Interviewer: The target is a Na+-translocating membrane potential-generating system MpsC domain-containing protein from Cyanophyceae, possibly just one domain of it: MSDNSEINTYPTAGQLERTLAQNIKALYREWFGSQPSQVDCHLLGNKIVILVKDVITPIEQLLLTTESFDLLVQIREVIDQVIRPKLQQLVEEISQVEVIKCLYNTALEYSYVGAILLLANPPTIRPTSKLGQNKD

The starting antibody Fv, numbered sequentially along each chain, is: VH: QVQLKQSGPGLVQPSQSLSITCTVSGFSLTDYLIHWVRQSPGKGLEWLGVISTEGDTGYNTPFTSRLSINKDNSKSQVFFKMNSLQSNDTAIYYCARTYYSVNFPMDYWGQGTLVTVSA VL: DILLTQSPVILSVSPGERVSFSCRASQSVSIGLHWYQQRTNGSPRLLIKYRNRLESGIPSRFSGSGSGTDFTLSINSVESEDIADYYCQQTQSQVLTFGAGTKLELK

Predicted complex (target, then binder):
């Protein structure tokens, strides 16, 4: 073991992104009884980009089948009011940095949420291997 | 149900080694880090070191020369060894877990192992 | 290392009173400040994570606040089961540190 004072127990960027995605799926299951089909998280310096696909909840699917579109919009607004602060909370926990701003938008017609979270600082991560991912 | 159970000796002679095993259940050592913390009247709660999900270790600076943490994921066990104990090493020794990263809080702790180093 | 200074050393209160515990860091710990309860002969128990987030299973009378260097744990109506020592902990640095604790006792 080296006498190096650096502790190499911090996550990589990939570990951060995967853990955040897993916890976002769990958040949807816990609060709404279903999970998105895909969650993509990308750490870009002091920003985290989050893309969530198939965000329509079971109750919203019911409202679509009855063509209750005014109520659907109202329910989505409430869902987003619940999800946005919880998403910010997860990002802060997983990144260990305060979120300064959360840009959040739902494209309901595509069953899609996009968010960009501006962080106070870049998260502390360990570098990945210098070897390329596409080596044969 | 999450549990961390500690074993190990209670009375240690000066300059001897201390070994404590933390056996975990209800979670995987591939998802959680295990920290070691001791508590004494003179220094309170003092972080000693950690073993990561991937088996990397980090030690608090005063302990780097005499502390060794290892684990066996398949047995759900973490092994704490500290050499060259002196009387000021008398403390309660805890293992505690954190999810994902060293920056997470310690949500579950072992019951503690009282270690007395005779004067 | 980041020094955490807790005050007061002892809090004596009557049941039902509001009480606050102070923790001051020697440098910014961002969101990485957590609170633990330790009852006599018990292990530390996580109460508040990331300054102000209540851990699952902890009564809602507990709350946390603060940022940067100054942090507060509060109990809005103390109960007899709250008799314990309370510790803050920082996880911002690679070397984790704890405060010296505040003892809560009933009058």

How does it sit?

Designer: Every structure and binding outcome here is computed rather than measured. Heavy-chain CDR-H3 lies against the target's helices, with Y100 contacting target P11, Q15, L16, T19 and I94. Light-chain R51 and R53 form salt bridges with an acidic patch, target E92, E93 and E98.

Interviewer: True or false: the heavy-chain Y99I variant and the starting design bind about equally?

Designer: False; the variant is predicted to bind worse. Y99 rests on target T19 and hydrogen-bonds to N23. Isoleucine lacks that reach and polar tip, which may matter, though the variant has no reliable pose to inspect.

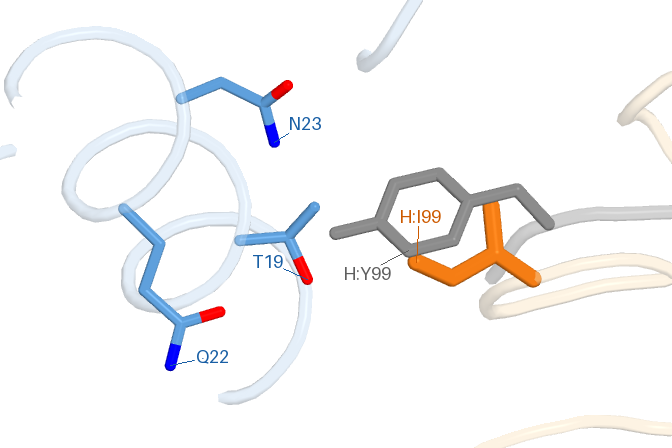
Heavy-chain Y99I near target T19, Q22 and N23, with the old side chain gray, the new one orange and target residues blue. These views use one predicted model apiece and draw its polar contacts as dashes; a bond that most other predictions lack is treated as absent in the text.

Interviewer: Would dropping heavy-chain Y100R from the panel mean missing a better binder?

Designer: No, predicted binding declines. The tyrosine covers a partly hydrophobic surface including target P11, L16 and I94. Arginine cannot be placed with confidence, and its charge probably suits that surface poorly.

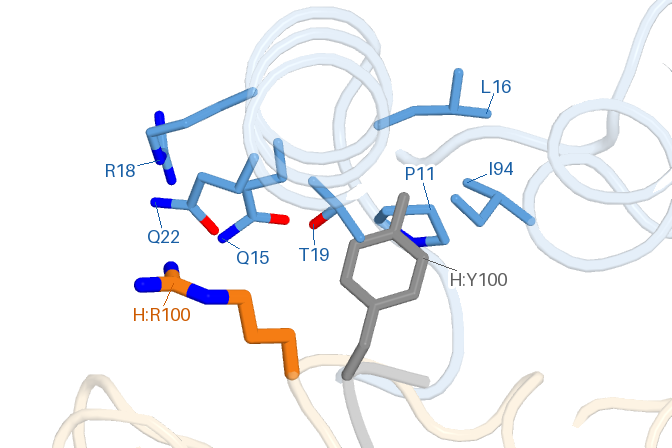
Heavy-chain Y100R near target P11, Q15, L16, T19 and I94.

Interviewer: Does heavy-chain E54D/N103G gain or lose affinity?

Designer: It gains predicted affinity and becomes the running best. The shorter D54 keeps the hydrogen bond to target Q15 and the salt bridge to R126. G103 gives up asparagine's packing on target Y10 and only grazes Q96. The pose shifts, perhaps helped by glycine's flexibility, but the contacts don't explain the gain or single out either substitution.

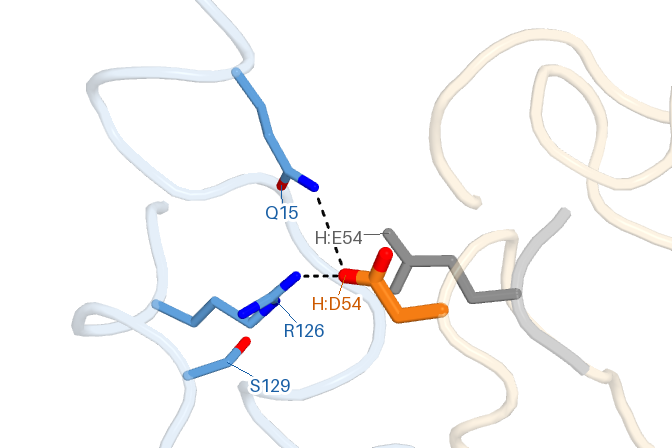
Heavy-chain E54D near target Q15, R126 and S129.

Interviewer: Tell me plainly whether heavy-chain S52W/F104R/P105V helps or harms binding.

Designer: It helps in the predictions, and all three carry forward. S52 has no stable contact, whereas W52 spreads across target N8 through P11 and Q15, hydrogen-bonding to N8's backbone. Position 104 leaves target E93 and I94 for T9 and Y10, while 105 stays out of steady contact.

The pose moves again. Heavy-chain W47 reaches target I7 and T9, heavy-chain D56 replaces D54 as target R126's partner, and heavy-chain Y99 loses its contacts. Tryptophan's broad face is a plausible contributor, but the credit belongs to the group.

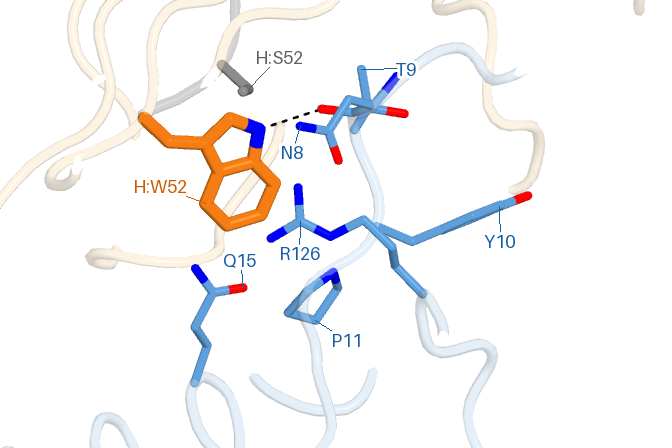
Heavy-chain S52W near target N8, T9, Y10, P11 and Q15.

Interviewer: Does light-chain S30Q improve recognition of the target?

Designer: No; predicted recognition is about the same, so serine stays. It only brushes target Q96, while the longer glutamine hydrogen-bonds to N121. That bond may be worth little more than the bonds to water it replaces.

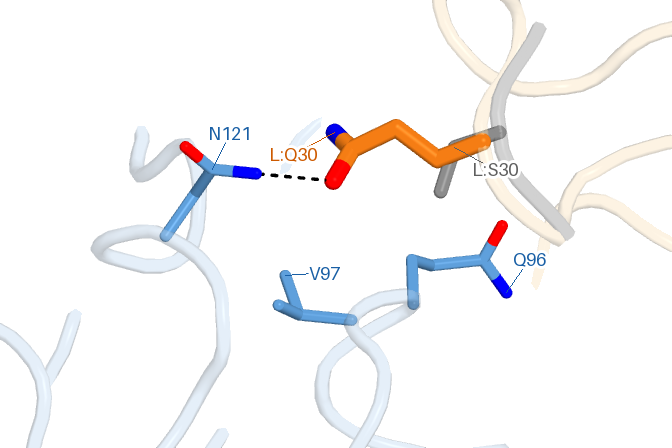
Light-chain S30Q near target Q96, V97 and N121.

Interviewer: Heavy-chain Y100W with light-chain G32P/Y50A binds about as well as the running best. True or false?

Designer: False; predicted binding is far worse, with no dependable pose. In the running best, heavy-chain Y100 now packs against target N23, L90, E93 and I94 and hydrogen-bonds to E93. Light-chain Y50 lies on target E93 and Q96, and G32 grazes Q96. Tryptophan could crowd its site, proline could strain its loop, and alanine removes a ring, but these effects can't be separated.

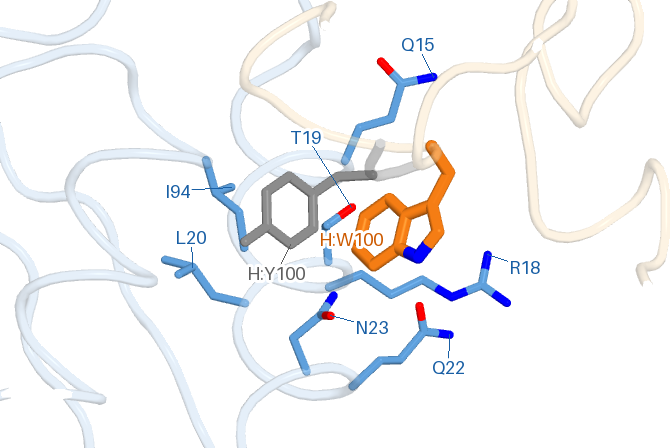
Heavy-chain Y100W near target T19, N23 and I94, with the variant laid onto the earlier design's pose.

Interviewer: If I skip light-chain Y50F, do I miss a better binder?

Designer: No, it is expected to bind about the same, and tyrosine stays. Phenylalanine loses the hydrogen bond to target E93's backbone but still packs on E93 and Q96, suggesting that the hydroxyl is dispensable. Heavy-chain W47 also loses touch with target I7.

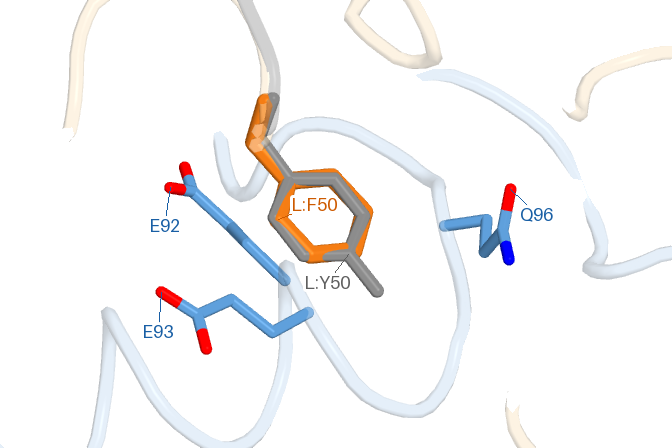
Light-chain Y50F near target E92, E93 and Q96.

Interviewer: Does affinity rise or fall with light-chain I31H/V95I?

Designer: Predicted affinity falls sharply. I31 fits against target E92, Q96 and V97, whereas histidine merely skims E98. V95 packs on target I7, which the larger isoleucine hardly reaches. Light-chain K49 also loses its salt bridge to target E93. Shape seems to matter at these sites, though either substitution could be responsible.

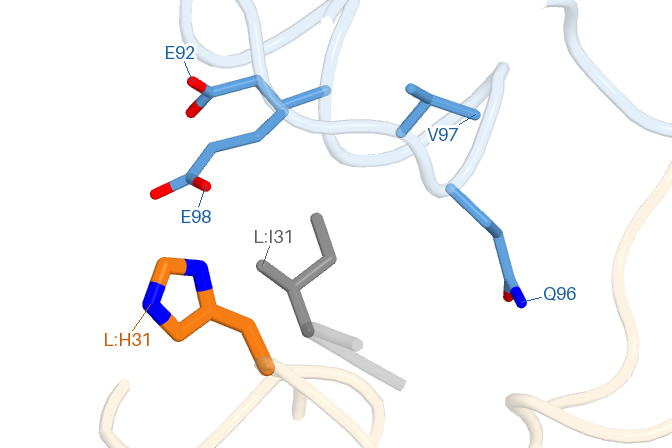
Light-chain I31H near target E92, Q96, V97 and E98.

Interviewer: Does heavy-chain G103P help or harm?

Designer: It helps predicted binding and joins the running best. Glycine makes no lasting contact, while proline packs on target T9. Heavy-chain R104 leaves target T9 and Y10 to hydrogen-bond with I94's backbone, and heavy-chain V102 loses target Q15. Light-chain S30 gains a bond to target Q96's backbone, and I31 adds contact with target E98. Proline's ring may both supply packing and hold CDR-H3 in a useful shape.

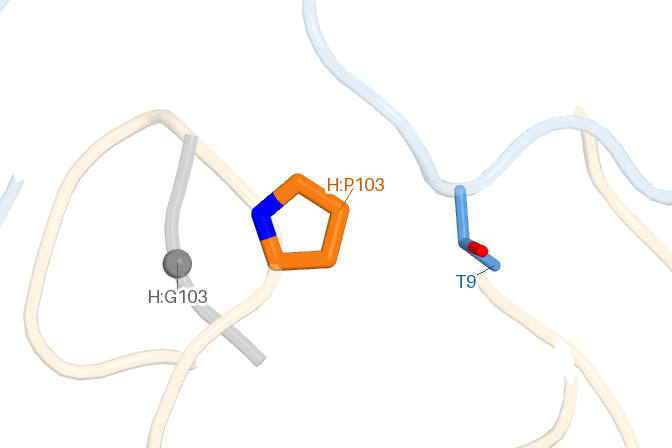
Heavy-chain G103P beside target T9.

Interviewer: Is recognition improved by heavy-chain V50R/D56S/G58L?

Designer: No, modelled recognition is much worse. All three original residues sit just within reach of target N8, and V50 also grazes T9. Arginine and leucine may crowd that loop, and serine removes a charge, but without a trustworthy pose the cause stays uncertain.

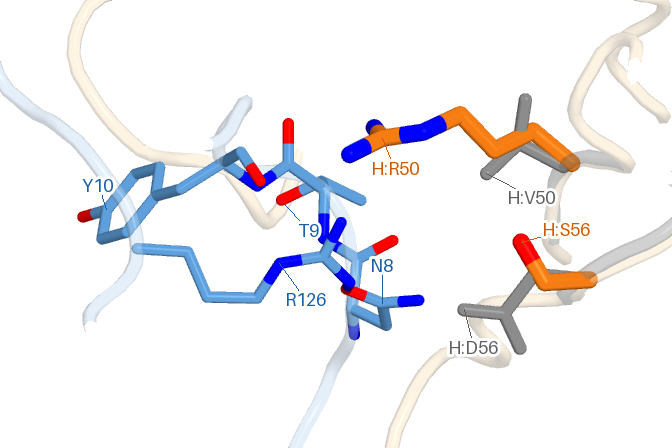
Heavy-chain D56S and V50R near target N8, T9, Y10 and R126, with the variant laid onto the earlier design's pose.

Interviewer: True or false: heavy-chain Y100K is about level with the running best?

Designer: False; it is predicted to bind far worse and yields no convincing pose. Lysine might in principle pair with target E93, but it lacks tyrosine's flat face for L90 and I94. As with arginine earlier, a flexible, charged side chain seems a poor replacement for this ring.

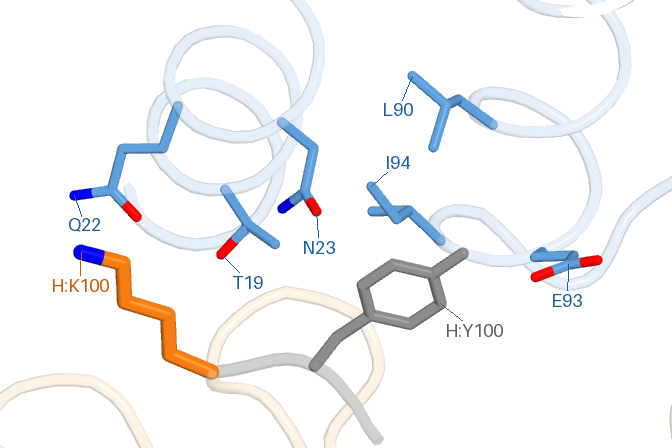
Heavy-chain Y100K near target N23, L90, E93 and I94, with the variant laid onto the earlier design's pose.

Interviewer: Would leaving out light-chain S30Y/I31T cost me a better binder?

Designer: No, predicted binding drops steeply, and the pose is uncertain. S30 now bonds to target Q96's backbone, and I31 covers target E92 and Q96 through E98. Tyrosine may be too bulky, or threonine too small and polar. Both rounds replacing I31 fare badly, but neither changes it alone.

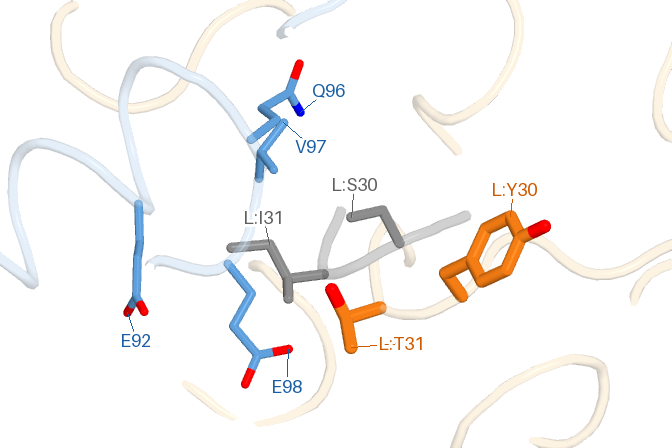
Light-chain I31T and S30Y near target E92, Q96, V97 and E98.

Interviewer: Does heavy-chain Y100K with light-chain S30N/Q94S gain or lose affinity?

Designer: It loses a great deal of predicted affinity and has no clear pose. Besides the Y100 and S30 contacts, it puts at risk light-chain Q94's packing on target I7 and Y10 and its bond to I7's backbone, which serine may be too short to keep. Since Y100K does so poorly alone, this round says little about the other substitutions.

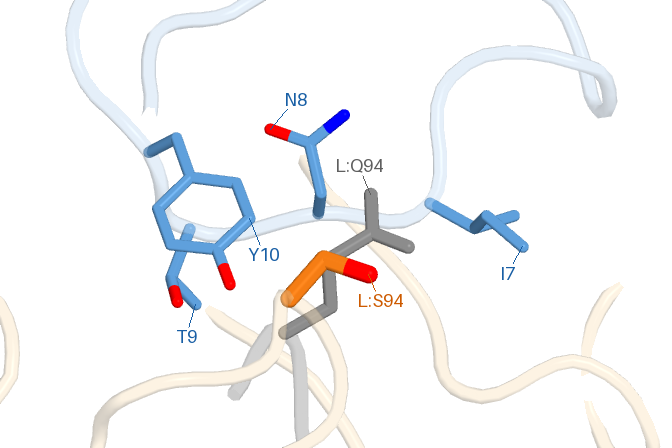
Light-chain Q94S near target I7, N8, T9 and Y10.

Interviewer: And is heavy-chain S101Y a help or a harm?

Designer: It does severe harm to predicted binding. Serine hydrogen-bonds to target T19 on the helix. Tyrosine probably cannot fit its ring there while making that bond, though no reliable pose confirms a clash.

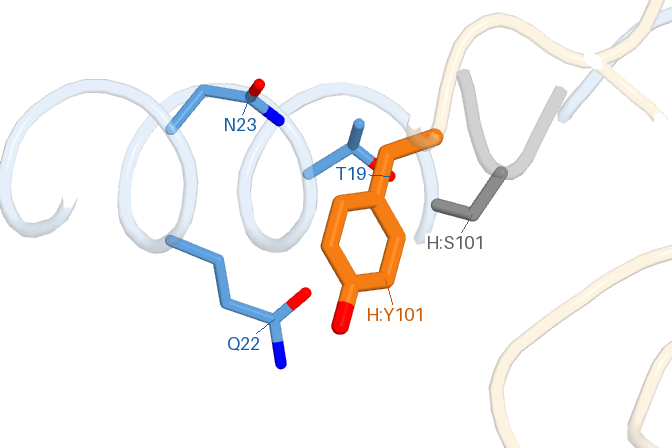
Heavy-chain S101Y near target T19, Q22 and N23.

Interviewer: Which design is best overall?

Designer: The one with heavy-chain S52W/E54D/N103P/F104R/P105V and an unchanged light chain. It is predicted to bind far better than the start, with a confidently modelled interface.

Its sequence is: VH: QVQLKQSGPGLVQPSQSLSITCTVSGFSLTDYLIHWVRQSPGKGLEWLGVIWTDGDTGYNTPFTSRLSINKDNSKSQVFFKMNSLQSNDTAIYYCARTYYSVPRVMDYWGQGTLVTVSA VL: DILLTQSPVILSVSPGERVSFSCRASQSVSIGLHWYQQRTNGSPRLLIKYRNRLESGIPSRFSGSGSGTDFTLSINSVESEDIADYYCQQTQSQVLTFGAGTKLELK

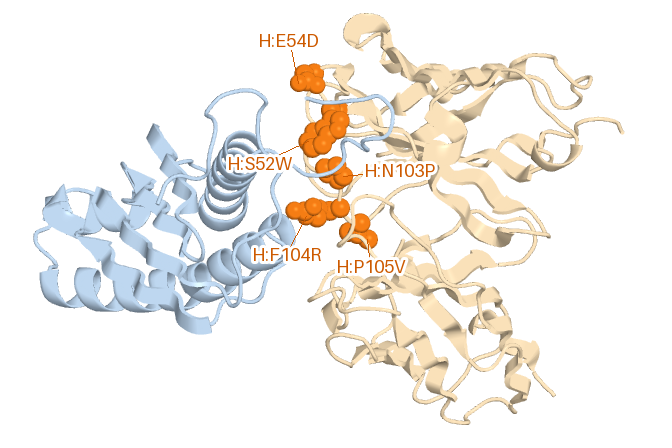
The final complex, with the target pale blue, the binder pale orange and side chains that differ from the start as orange spheres.

Interviewer: So what does this target want?

Designer: The predictions favor broad packing on the target's I7 to P11 loop, from heavy-chain W47, W52 and P103 and light-chain Q94 and V95. Against the helices, they favor tyrosine at heavy-chain 100 and a small hydrogen-bonding serine at 101, with R104 reaching target I94's backbone.

Around the target's acidic patch, the favored design keeps positively charged light-chain K49, R51 and R53, although none is tested by substitution. Beside them sit a branched hydrophobic I31 and a ring at light-chain 50, either tyrosine or phenylalanine.

The predictions argue against positive charge at heavy-chain 100 and bulk at 101. More tentatively, they discourage crowding target N8 from heavy-chain 50 and 58, or replacing light-chain I31 with a polar residue.